# Mutating an antibody against a Galbibacter lipocalin

An aspartate on one strand of the target lies where tyrosines from the antibody converge, each offering it a hydrogen bond. The target is a lipocalin family protein from Galbibacter, possibly just one domain of it, and the binder is an antibody Fv.

Target sequence: MKRFLFFSLLTLFITFTSCSNDDDGYTPYNQRLIGQWFLTGVTQNGMLTAPDECTSQTYLNFVNLEDVITQSYGKDMNDVCNSTAAEAFKYAVSENLQLVLFDDEEAFNIFDIIDLTGNELTIEDSGNGIQLVFQK

Starting design: VH: EVQLVQSGAEVKKPGESLRISCKGSGYSFTYRAMEWVRQMPGKGLEWMGDILPYNSGTTYSPSFQGHVTISADKSISTAYLQWSSLKASDTAMYYCARQRGAKSQALDYWGQGTLVTVSS VL: DIVMTQTPLSLPVTPGEPASISCKSSQSLLYELSGKNGLTWYLQKPGQSPQLLIYWASNRFSGVPDRFSGSGSGTDFTLKISRVEAEDVGVYYCQNGYTALITFGQGTKLEIK

Backbone model:
Amino acid sequence: MKRFLFFSLLTLFITFTSCSNDDDGYTPYNQRLIGQWFLTGVTQNGMLTAPDECTSQTYLNFVNLEDVITQSYGKDMNDVCNSTAAEAFKYAVSENLQLVLFDDEEAFNIFDIIDLTGNELTIEDSGNGIQLVFQK
Amino acid sequence: EVQLVQSGAEVKKPGESLRISCKGSGYSFTYRAMEWVRQMPGKGLEWMGDILPYNSGTTYSPSFQGHVTISADKSISTAYLQWSSLKASDTAMYYCARQRGAKSQALDYWGQGTLVTVSS
Amino acid sequence: DIVMTQTPLSLPVTPGEPASISCKSSQSLLYELSGKNGLTWYLQKPGQSPQLLIYWASNRFSGVPDRFSGSGSGTDFTLKISRVEAEDVGVYYCQNGYTALITFGQGTKLEIK
């Protein structure tokens, strides 16, 4: 068992054939996403695991209707809390309820939105059975 | 095409201040972290720190914390590396490099380097 | 800090022969959920800036010839050149990108004999 729940918000690349950001406007989900959301759970094979104090600093910060900043945290083998670099992306929510993080060169991450309430967001990375639960 | 163009070589004396620059073009400067890397004469690469221009957030190598300042001006797509008081040991080549992003944390494009010579 | 250790530090090769460079990290660079490793390889040719060769341990950057390949996972990584060419001379660096604190190996100088 790894002591270290570094997750990467990195996934497979998808060529974005540009449904441009203006064709559909903003979805209701963009407005509901605004805010800083911290990781509170990881579900794998149906089993929910709460992150430790370090990993729970992992966040998605939807700064406005277009931009998101994210950073992952985890303990190393010496029990010292480390992070990845903070990274900025544009984001969109597709008609199929996929959260896409991208920039002008490529799409970086695609998540299925499993649930979104006023204070809880559950996303799943590419149907691999790993769900990430965030709270704001 | 992505390009990083650095300011020209500098010859300075110990105790002087200096700011060198790195202008990025051909990409969305605001969304990509810019890294600074030192290479002392005949030595390997040393990471100094970075900046995310979107929010001006910086991370410094412990070896350089307090010795240099990293900043950026989004309006002109330019990152800066600055010393308030140079030392002879600051004589080195300084590179800026763009972080490829969340996909790898790799440095995909590099500036041409700025040679800084600090001598009495 | 994650310490990156390269071997050998000097690597003379005859053109057309293979070359192999080892990089070892003091901690695992494996992202458990994605299965990717935060390990990158660069070449710095004489008098030039470093250039990206391999990211995520095994992915060739655009324009890098397929004679370059990267492998390994966790703490042990290898860069291989299947047939060394004269243009491959320079210093090779591995880089940890696992945390926000980037570290480089010491470099391996590849020379033509």
């Amino acid at each position: 068992m790894k002591r270290f729940l570094f997750f990467s918000l990195l996934t497979l690349f998808i060529t974005f054939t540009s449904c441009s950001n203006d064709d559909d406007g903003y979805t209701p989900y963009n407005q509901r996403l605004i805010g800083q959301w911290f990781l509170t759970g990881v579900t794998q094979n149906g089993m929910l695991t709460a992150p430790d104090e370090c990993t729970s600093q992992t966040y998605l910060n939807f700064v406005n209707l277009e931009d998101v900043i994210t950073q992952s945290y985890g303990k190393d083998m010496n029990d010292v809390c480390n992070s990845t670099a903070a990274e900025a992306f544009k984001y969109a929510v597709s008609e199929n309820l996929q959260l896409v993080l991208f920039d002008d060169e490529e799409a970086f991450n695609i998540f299925d939105i499993i649930d979104l309430t006023g204070n809880e967001l559950t996303i799943e990375d590419s149907g691999n059975g790993i769900q990430l639960v965030f709270q704001k | 095409e992505v390009q990083l163009v650095q300011s020209g070589a500098e010859v300075k004396k110990p105790g002087e201040s200096l700011r060198i620059s790195c202008k990025g073009s051909g990409y969305s400067f605001t969304y990509r972290a810019m890294e600074w890397v030192r290479q002392m004469p005949g030595k390997g690469l040393e990471w100094m720190g970075d900046i995310l221009p979107y929010n001006s957030g910086t991370t410094y190598s412990p070896s350089f914390q307090g010795h240099v300042t990293i900043s950026a001006d989004k309006s002109i797509s330019t990152a800066y590396l600055q010393w308030s008081s140079l030392k002879a040991s600051d004589t080195a080549m300084y590179y800026c490099a763009r972080q490829r992003g969340a996909k790898s944390q790799a440095l995909d494009y590099w500036g041409q380097g700025t040679l800084v010579t600090v001598s009495s | 800090d994650i310490v990156m250790t390269q071997t050998p530090l000097s690597l003379p090769v005859t053109p057309g022969e293979p070359a192999s460079i080892s990089c070892k990290s003091s901690q695992s660079l494996l992202y458990e959920l994605s299965g990717k490793n935060g390990l990158t390889w660069y070449l710095q040719k004489p008098g030039q800036s470093p250039q990206l060769l391999i990211y995520w341990a095994s992915n060739r950057f655009s324009g890098v010839p397929d004679r370059f390949s990267g492998s390994g996972s966790g703490t042990d990584f290898t860069l291989k050149i299947s047939r060394v060419e004269a243009e491959d001379v320079g210093v090779y660096y591995c880089q940890n990108g696992y945390t926000a604190l980037i570290t480089f190996g010491q470099g391996t100088k590849l020379e033509i004999k």

All structures and effects on binding here are a structure prediction model's presumably reasonable guesses, and none has been measured. Numbering runs sequentially along each chain. Antibody residues carry VH or VL, and residues without a prefix belong to the target.

In the starting design, that aspartate is D67, and its partners are VH Y31 and VH Y54. Nearby, VH R32 forms salt bridges with D103 and E105, and VH R98 with E105. VL faces the target's largely hydrophobic N-terminal stretch and the segment from N82 to A85. Each variant is made from the current lead, the best design so far, and compared with it.

## 1. VL A100M

What happens when a small alanine in CDR-L3 becomes methionine? VL A100M is predicted to stabilize the complex, and the variant becomes the current lead.

The alanine makes a main-chain hydrogen bond with S83 and rests against T84 and A85. Methionine keeps the bond and the contact with A85 but leaves T84, while VL T99 loses touch with F6. A longer, flexible nonpolar side chain may fill the space beside A85 better, though the contacts alone do not explain the gain.

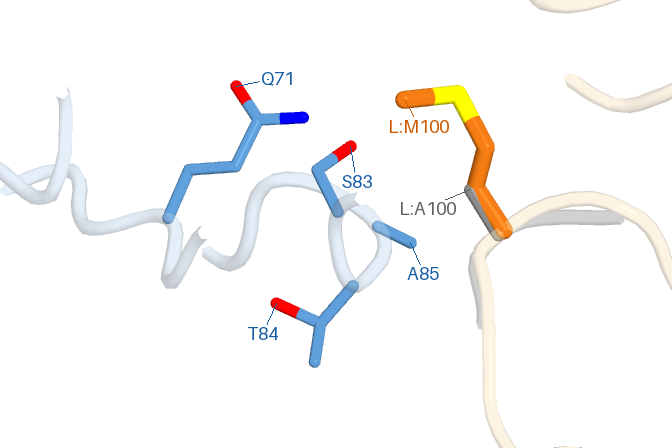
VL A100M beside Q71, S83, T84 and A85, with the old side chain in gray, the new one in orange and the target's residues in blue. The close-ups each come from a single predicted structure, whose polar contacts are dashed; the text follows the consensus of the predictions, so the two can differ.

## 2. VL E32D

Does it matter if an acidic side chain in CDR-L1 is one carbon shorter? VL E32D outperforms the current lead in silico and replaces it, carrying VL A100M along.

The glutamate has no lasting contact with the target. Aspartate lies against L5 and F6 and hydrogen-bonds to the backbone of F6, through its main chain as well as its side chain. Elsewhere, VH A102 reaches L10, VH K103 reaches F16 and VL W56 reaches I14, although VH L52 leaves A86. Since the charge is unchanged, reach is the likely difference: a carboxylate held close to the loop may help pin the target's N-terminal backbone.

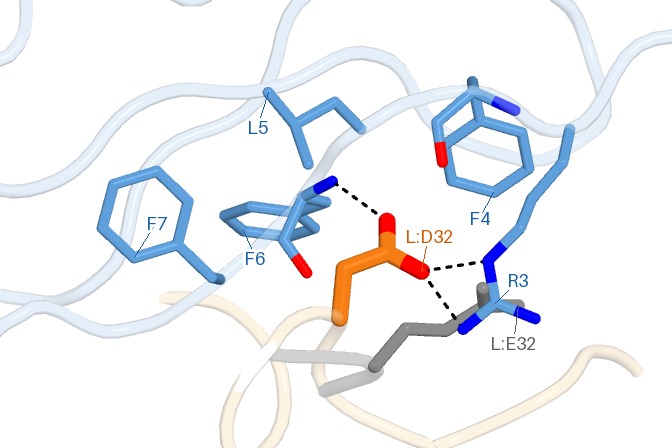
VL E32D with target residues R3, F4, L5, F6 and F7.

## 3. VL D32F

How does an aromatic ring fare at the same position? With VL D32F, the antibody is far less likely to bind, by the model.

The aspartate's contacts with L5 and F6 give way to a complex that cannot be placed with confidence. Phenylalanine might seem a natural match for such hydrophobic neighbors, but its side chain cannot hydrogen-bond to a backbone. That loss, perhaps along with its bulk, is a plausible cause.

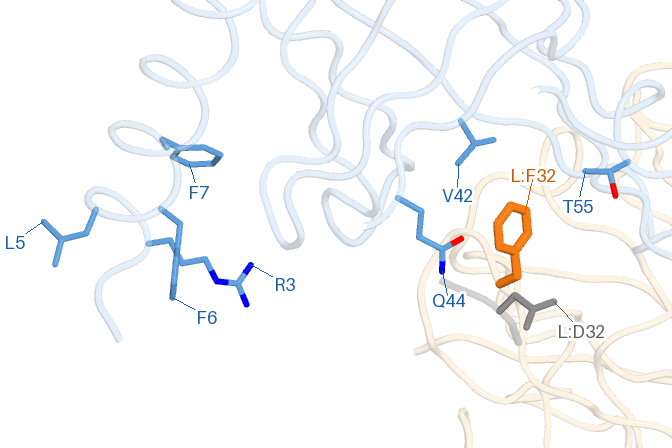
VL D32F with target residues R3, L5, F6, F7, V42, Q44 and T55.

## 4. VH G101S

What follows from giving a CDR-H3 glycine a small polar side chain? VH G101S is predicted to destabilize the complex severely.

The glycine only grazes E87, and with serine the model finds no reliable binding arrangement. So faint a contact cannot account for the result. Glycine may permit a backbone shape, or a close approach to the target, that even serine obstructs.

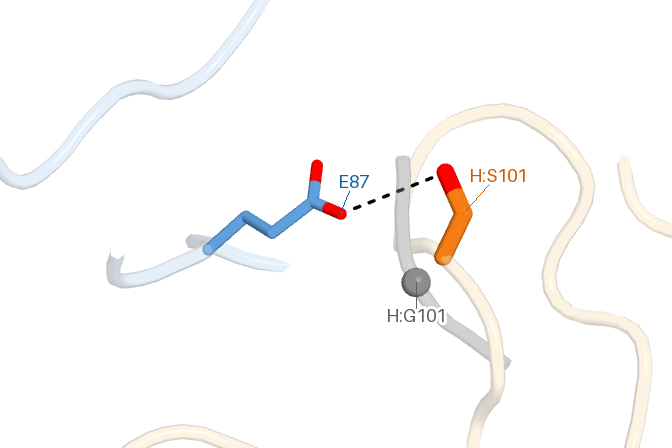
VH G101S beside target residue E87.

## 5. VL D32G

What if the aspartate in CDR-L1 loses its side chain altogether? VL D32G underperforms in silico by a wide margin.

Glycine holds on to neither L5 nor F6, and even the main-chain hydrogen bond disappears. VL Y31 loses F7, VH A102 loses L10 and VH K103 loses F16, with only a new contact between VL Q27 and D76 in return. Because glycine adds no bulk, crowding cannot explain every setback here. The short carboxylate itself seems to organize this part of the interface.

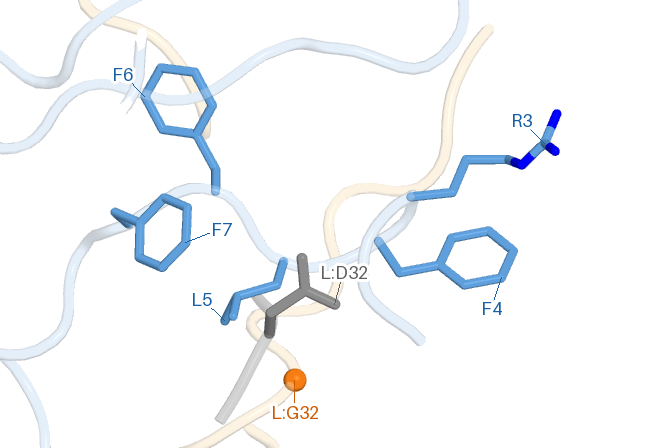
VL D32G with target residues R3, F4, L5, F6 and F7.

## 6. VH Y31R

How does the design respond to arginine in place of a CDR-H1 tyrosine? The model makes binding much less likely with VH Y31R.

The tyrosine hydrogen-bonds to D67 and lies against D67, A88, F89 and K90. Arginine could in principle pair with D67, yet the variant has no dependable modelled pose. The spot probably calls for a rigid ring with a precisely placed hydroxyl, and a positive charge may also sit poorly beside K90.

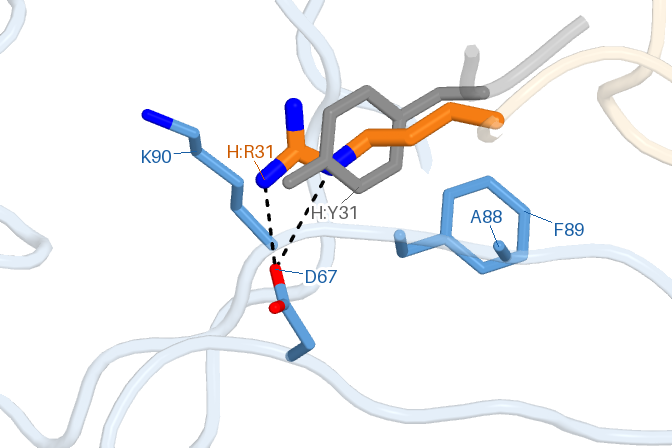
VH Y31R with target residues D67, A88, F89 and K90.

## 7. VL Y31F

What does removing the hydroxyl from a CDR-L1 tyrosine do? A large destabilization of the complex is predicted for VL Y31F.

Tyrosine touches F7, S8, T11 and T84, whereas phenylalanine keeps only T84. VH L52 also leaves E87, and VH A102 leaves L10 and F89, though VH K103 gains a backbone hydrogen bond to E87. No hydrogen bond to the target is seen for the tyrosine, so the hydroxyl's role is uncertain. A polar tip may help seat the ring near S8 and T11.

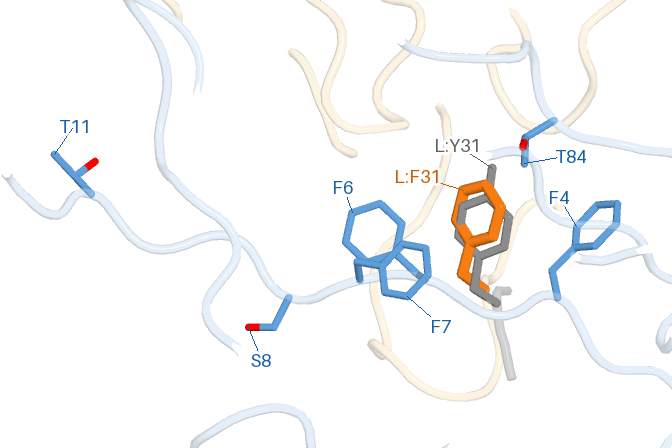
VL Y31F with target residues F4, F6, F7, S8, T11 and T84.

## 8. VL Q27E

What comes of turning a neutral amide in CDR-L1 into an acid? In silico, VL Q27E greatly underperforms the current lead.

Both side chains touch M77, but glutamate brings a negative charge close to D76. VL Y98 and VL T99 pick up F4, while VL D32 loses L5, VH A102 loses L10 and VH K103 loses F16. Repulsion may contribute, although the scattered changes suggest a wider disturbance from placing a charge here.

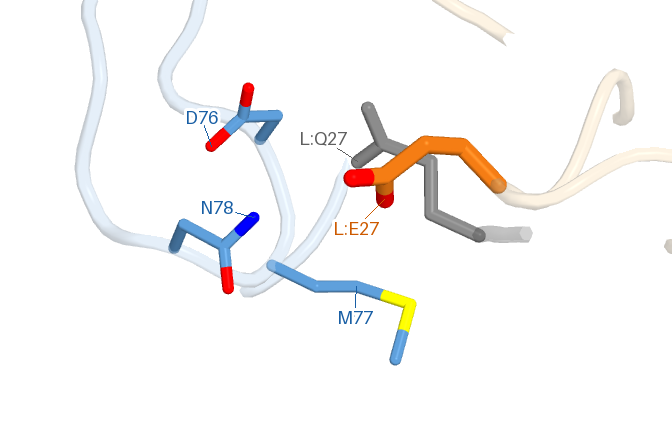
VL Q27E with target residues D76, M77 and N78.

## 9. VL L33W

How does tryptophan compare with leucine at this CDR-L1 position? VL L33W leaves the antibody far less likely to bind, by the model.

Leucine nestles among L5, F7 and I130, and tryptophan retains only I130. VH A102 loses L10 and F89, and VH K103 loses F16. In exchange, VH L52 reaches A86 and VH K103 bonds to E87 through the backbone. The broad, rigid ring probably fits less well against the N-terminal stretch, so the larger side chain ends up with fewer neighbors.

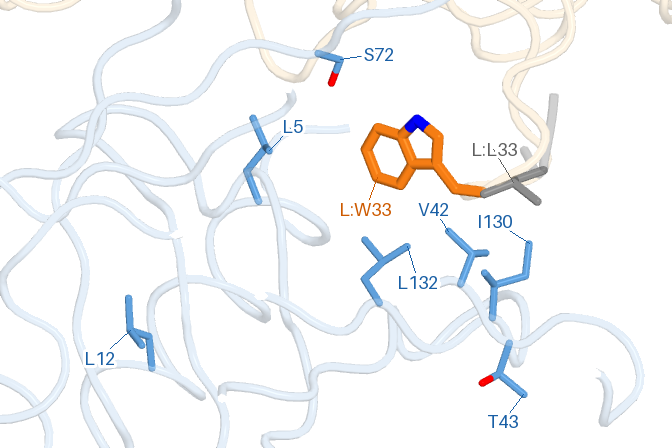
VL L33W with target residues L5, L12, V42, T43, S72, I130 and L132.

## 10. VH Y31F

What happens if the CDR-H1 tyrosine keeps its ring but gives up its hydroxyl? The prediction for VH Y31F is a much less stable complex.

The hydrogen bond to D67 is gone and the antibody adopts a different pose. The ring now lies against V63, D67 and I69, away from A88, F89 and K90. Together with the arginine variant, this suggests that neither a ring nor a hydrogen-bond donor is enough alone. Tyrosine supplies both.

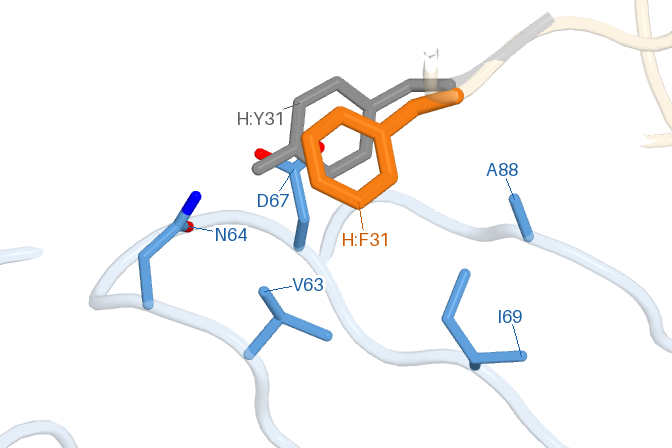
VH Y31F with target residues V63, N64, D67, I69 and A88, with the previous binder laid onto the new pose.

## 11. VL Y31L

And if the CDR-L1 tyrosine becomes an aliphatic residue? VL Y31L underperforms heavily in silico.

Leucine keeps no steady hold on F7, S8, T11 or T84. VH A102 again loses L10 and F89, and VH K103 loses F16. New contacts from VH R32 to F108, VH L52 to A86 and VH K103 to E87 apparently do not compensate. As with phenylalanine, hydrophobicity alone seems unable to replace tyrosine's length and polar tip.

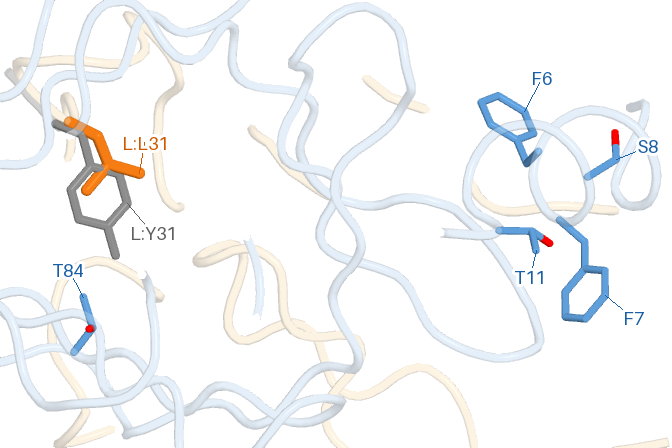
VL Y31L with target residues F6, F7, S8, T11 and T84.

## 12. VH R100F

What is the effect of trading a CDR-H3 arginine for phenylalanine? VH R100F makes binding more likely, by the model, and joins the two retained VL mutations in the current lead.

Arginine just brushes F16, and phenylalanine just brushes E106. VH A102 loses F108, and VH K103 loses F16 and F108, so the contacts offer no explanation for the gain. The ring may instead support the shape of CDR-H3, but that is conjecture.

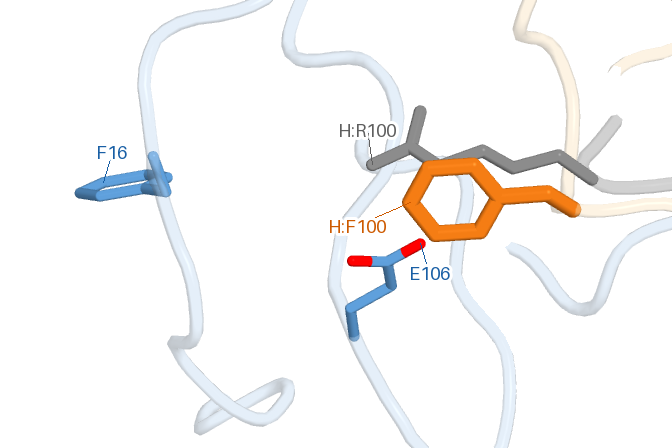
VH R100F with target residues F16 and E106.

## 13. VL Q27K

How does a positive charge fare where glutamate was tried? VL Q27K is predicted to destabilize the complex strongly.

Glutamine makes only passing contact with D76. Lysine forms a salt bridge with it, and VL M100 gains T84, yet these additions do not explain the outcome. A surface salt bridge can repay little of the cost of shedding water. With both charges faring poorly, the neutral amide appears to suit this position better.

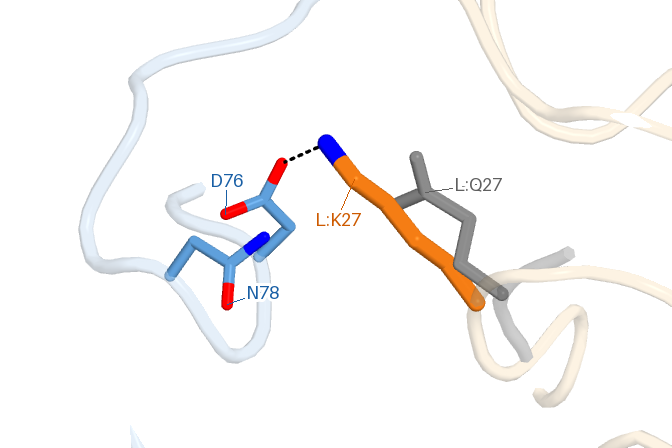
VL Q27K with target residues D76 and N78.

## 14. VH K103G

What changes when a CDR-H3 lysine is cut back to glycine? VH K103G performs about the same in silico, so the current lead stays and keeps its lysine.

The salt bridge with E106 is replaced by a backbone hydrogen bond to E87. VH F100 gains F16, VL Y31 gains T84 and VL D32 adds a hydrogen bond to the backbone of F6, while VH L52 loses E87 and VH A102 loses L10. Either these changes balance or the salt bridge contributes little.

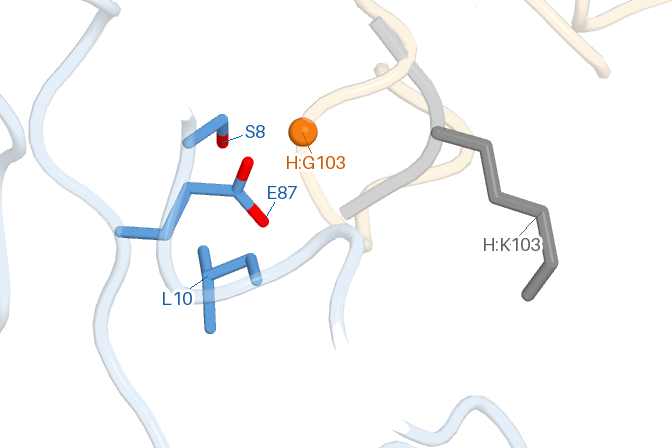
VH K103G with target residues S8, L10 and E87, with the previous binder laid onto the new pose.

## 15. VL D32F

How does phenylalanine at this CDR-L1 position behave now that VH R100F is present? VL D32F again makes the antibody far less likely to bind, by the model.

In the current lead, the aspartate touches L5 and F7 and hydrogen-bonds to the backbones of L5 and F6. With phenylalanine, the placement of the antibody is once more uncertain. The same result in two backgrounds supports the inference that this position needs a short side chain able to bond to the target's backbone.

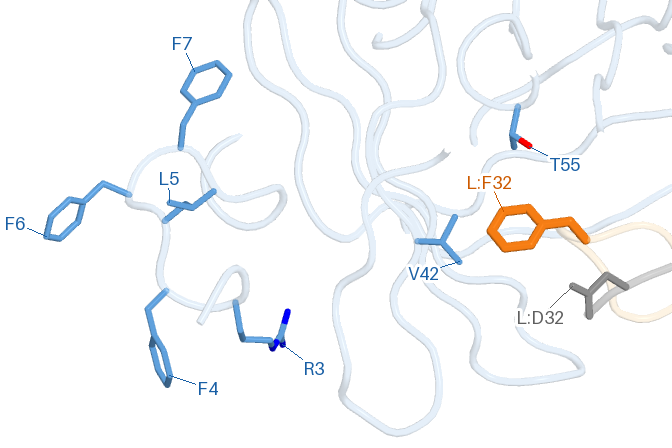
VL D32F with target residues R3, F4, L5, F6, F7, V42 and T55.

## The resulting design

The best design overall is VL A100M + VL E32D + VH R100F. It far outperforms the starting design in silico, and its interface is predicted with confidence.

Final design: VH: EVQLVQSGAEVKKPGESLRISCKGSGYSFTYRAMEWVRQMPGKGLEWMGDILPYNSGTTYSPSFQGHVTISADKSISTAYLQWSSLKASDTAMYYCARQFGAKSQALDYWGQGTLVTVSS VL: DIVMTQTPLSLPVTPGEPASISCKSSQSLLYDLSGKNGLTWYLQKPGQSPQLLIYWASNRFSGVPDRFSGSGSGTDFTLKISRVEAEDVGVYYCQNGYTMLITFGQGTKLEIK

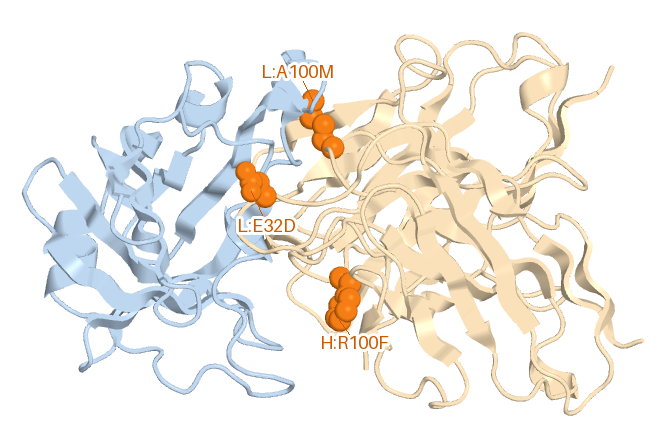
The whole final complex, with the target in pale blue, the binder in pale orange and the side chains that differ from the start as orange spheres.

## What this target wants from a binder

On the strand face, the predictions favor tyrosine at VH 31, with its hydroxyl on D67 and its ring against A88, F89 and K90. VH Y54 also bonds to D67, VH R32 and VH R98 pair with the acidic loop at D103 and E105, and VH S28 bonds to D104. These supporting residues were never varied, so their importance is untested.

Along the N-terminal stretch, the predictions favor tyrosine at VL 31, a short aspartate at VL 32 to engage the backbone, and leucine over tryptophan at VL 33. Methionine is preferred to alanine at VL 100, beside A85. In CDR-H3, they favor glycine at VH 101 and phenylalanine over arginine at VH 100, while VH 103 accepts lysine or glycine.

The changes to avoid, by the model, are removing the hydroxyl from VH Y31 or VL Y31, replacing VL D32 with a ring or glycine, enlarging VL L33 or VH G101, and putting either charge at VL 27. A hydrophobic neighbor or an available salt bridge is not enough to make a mutation favorable in these predictions.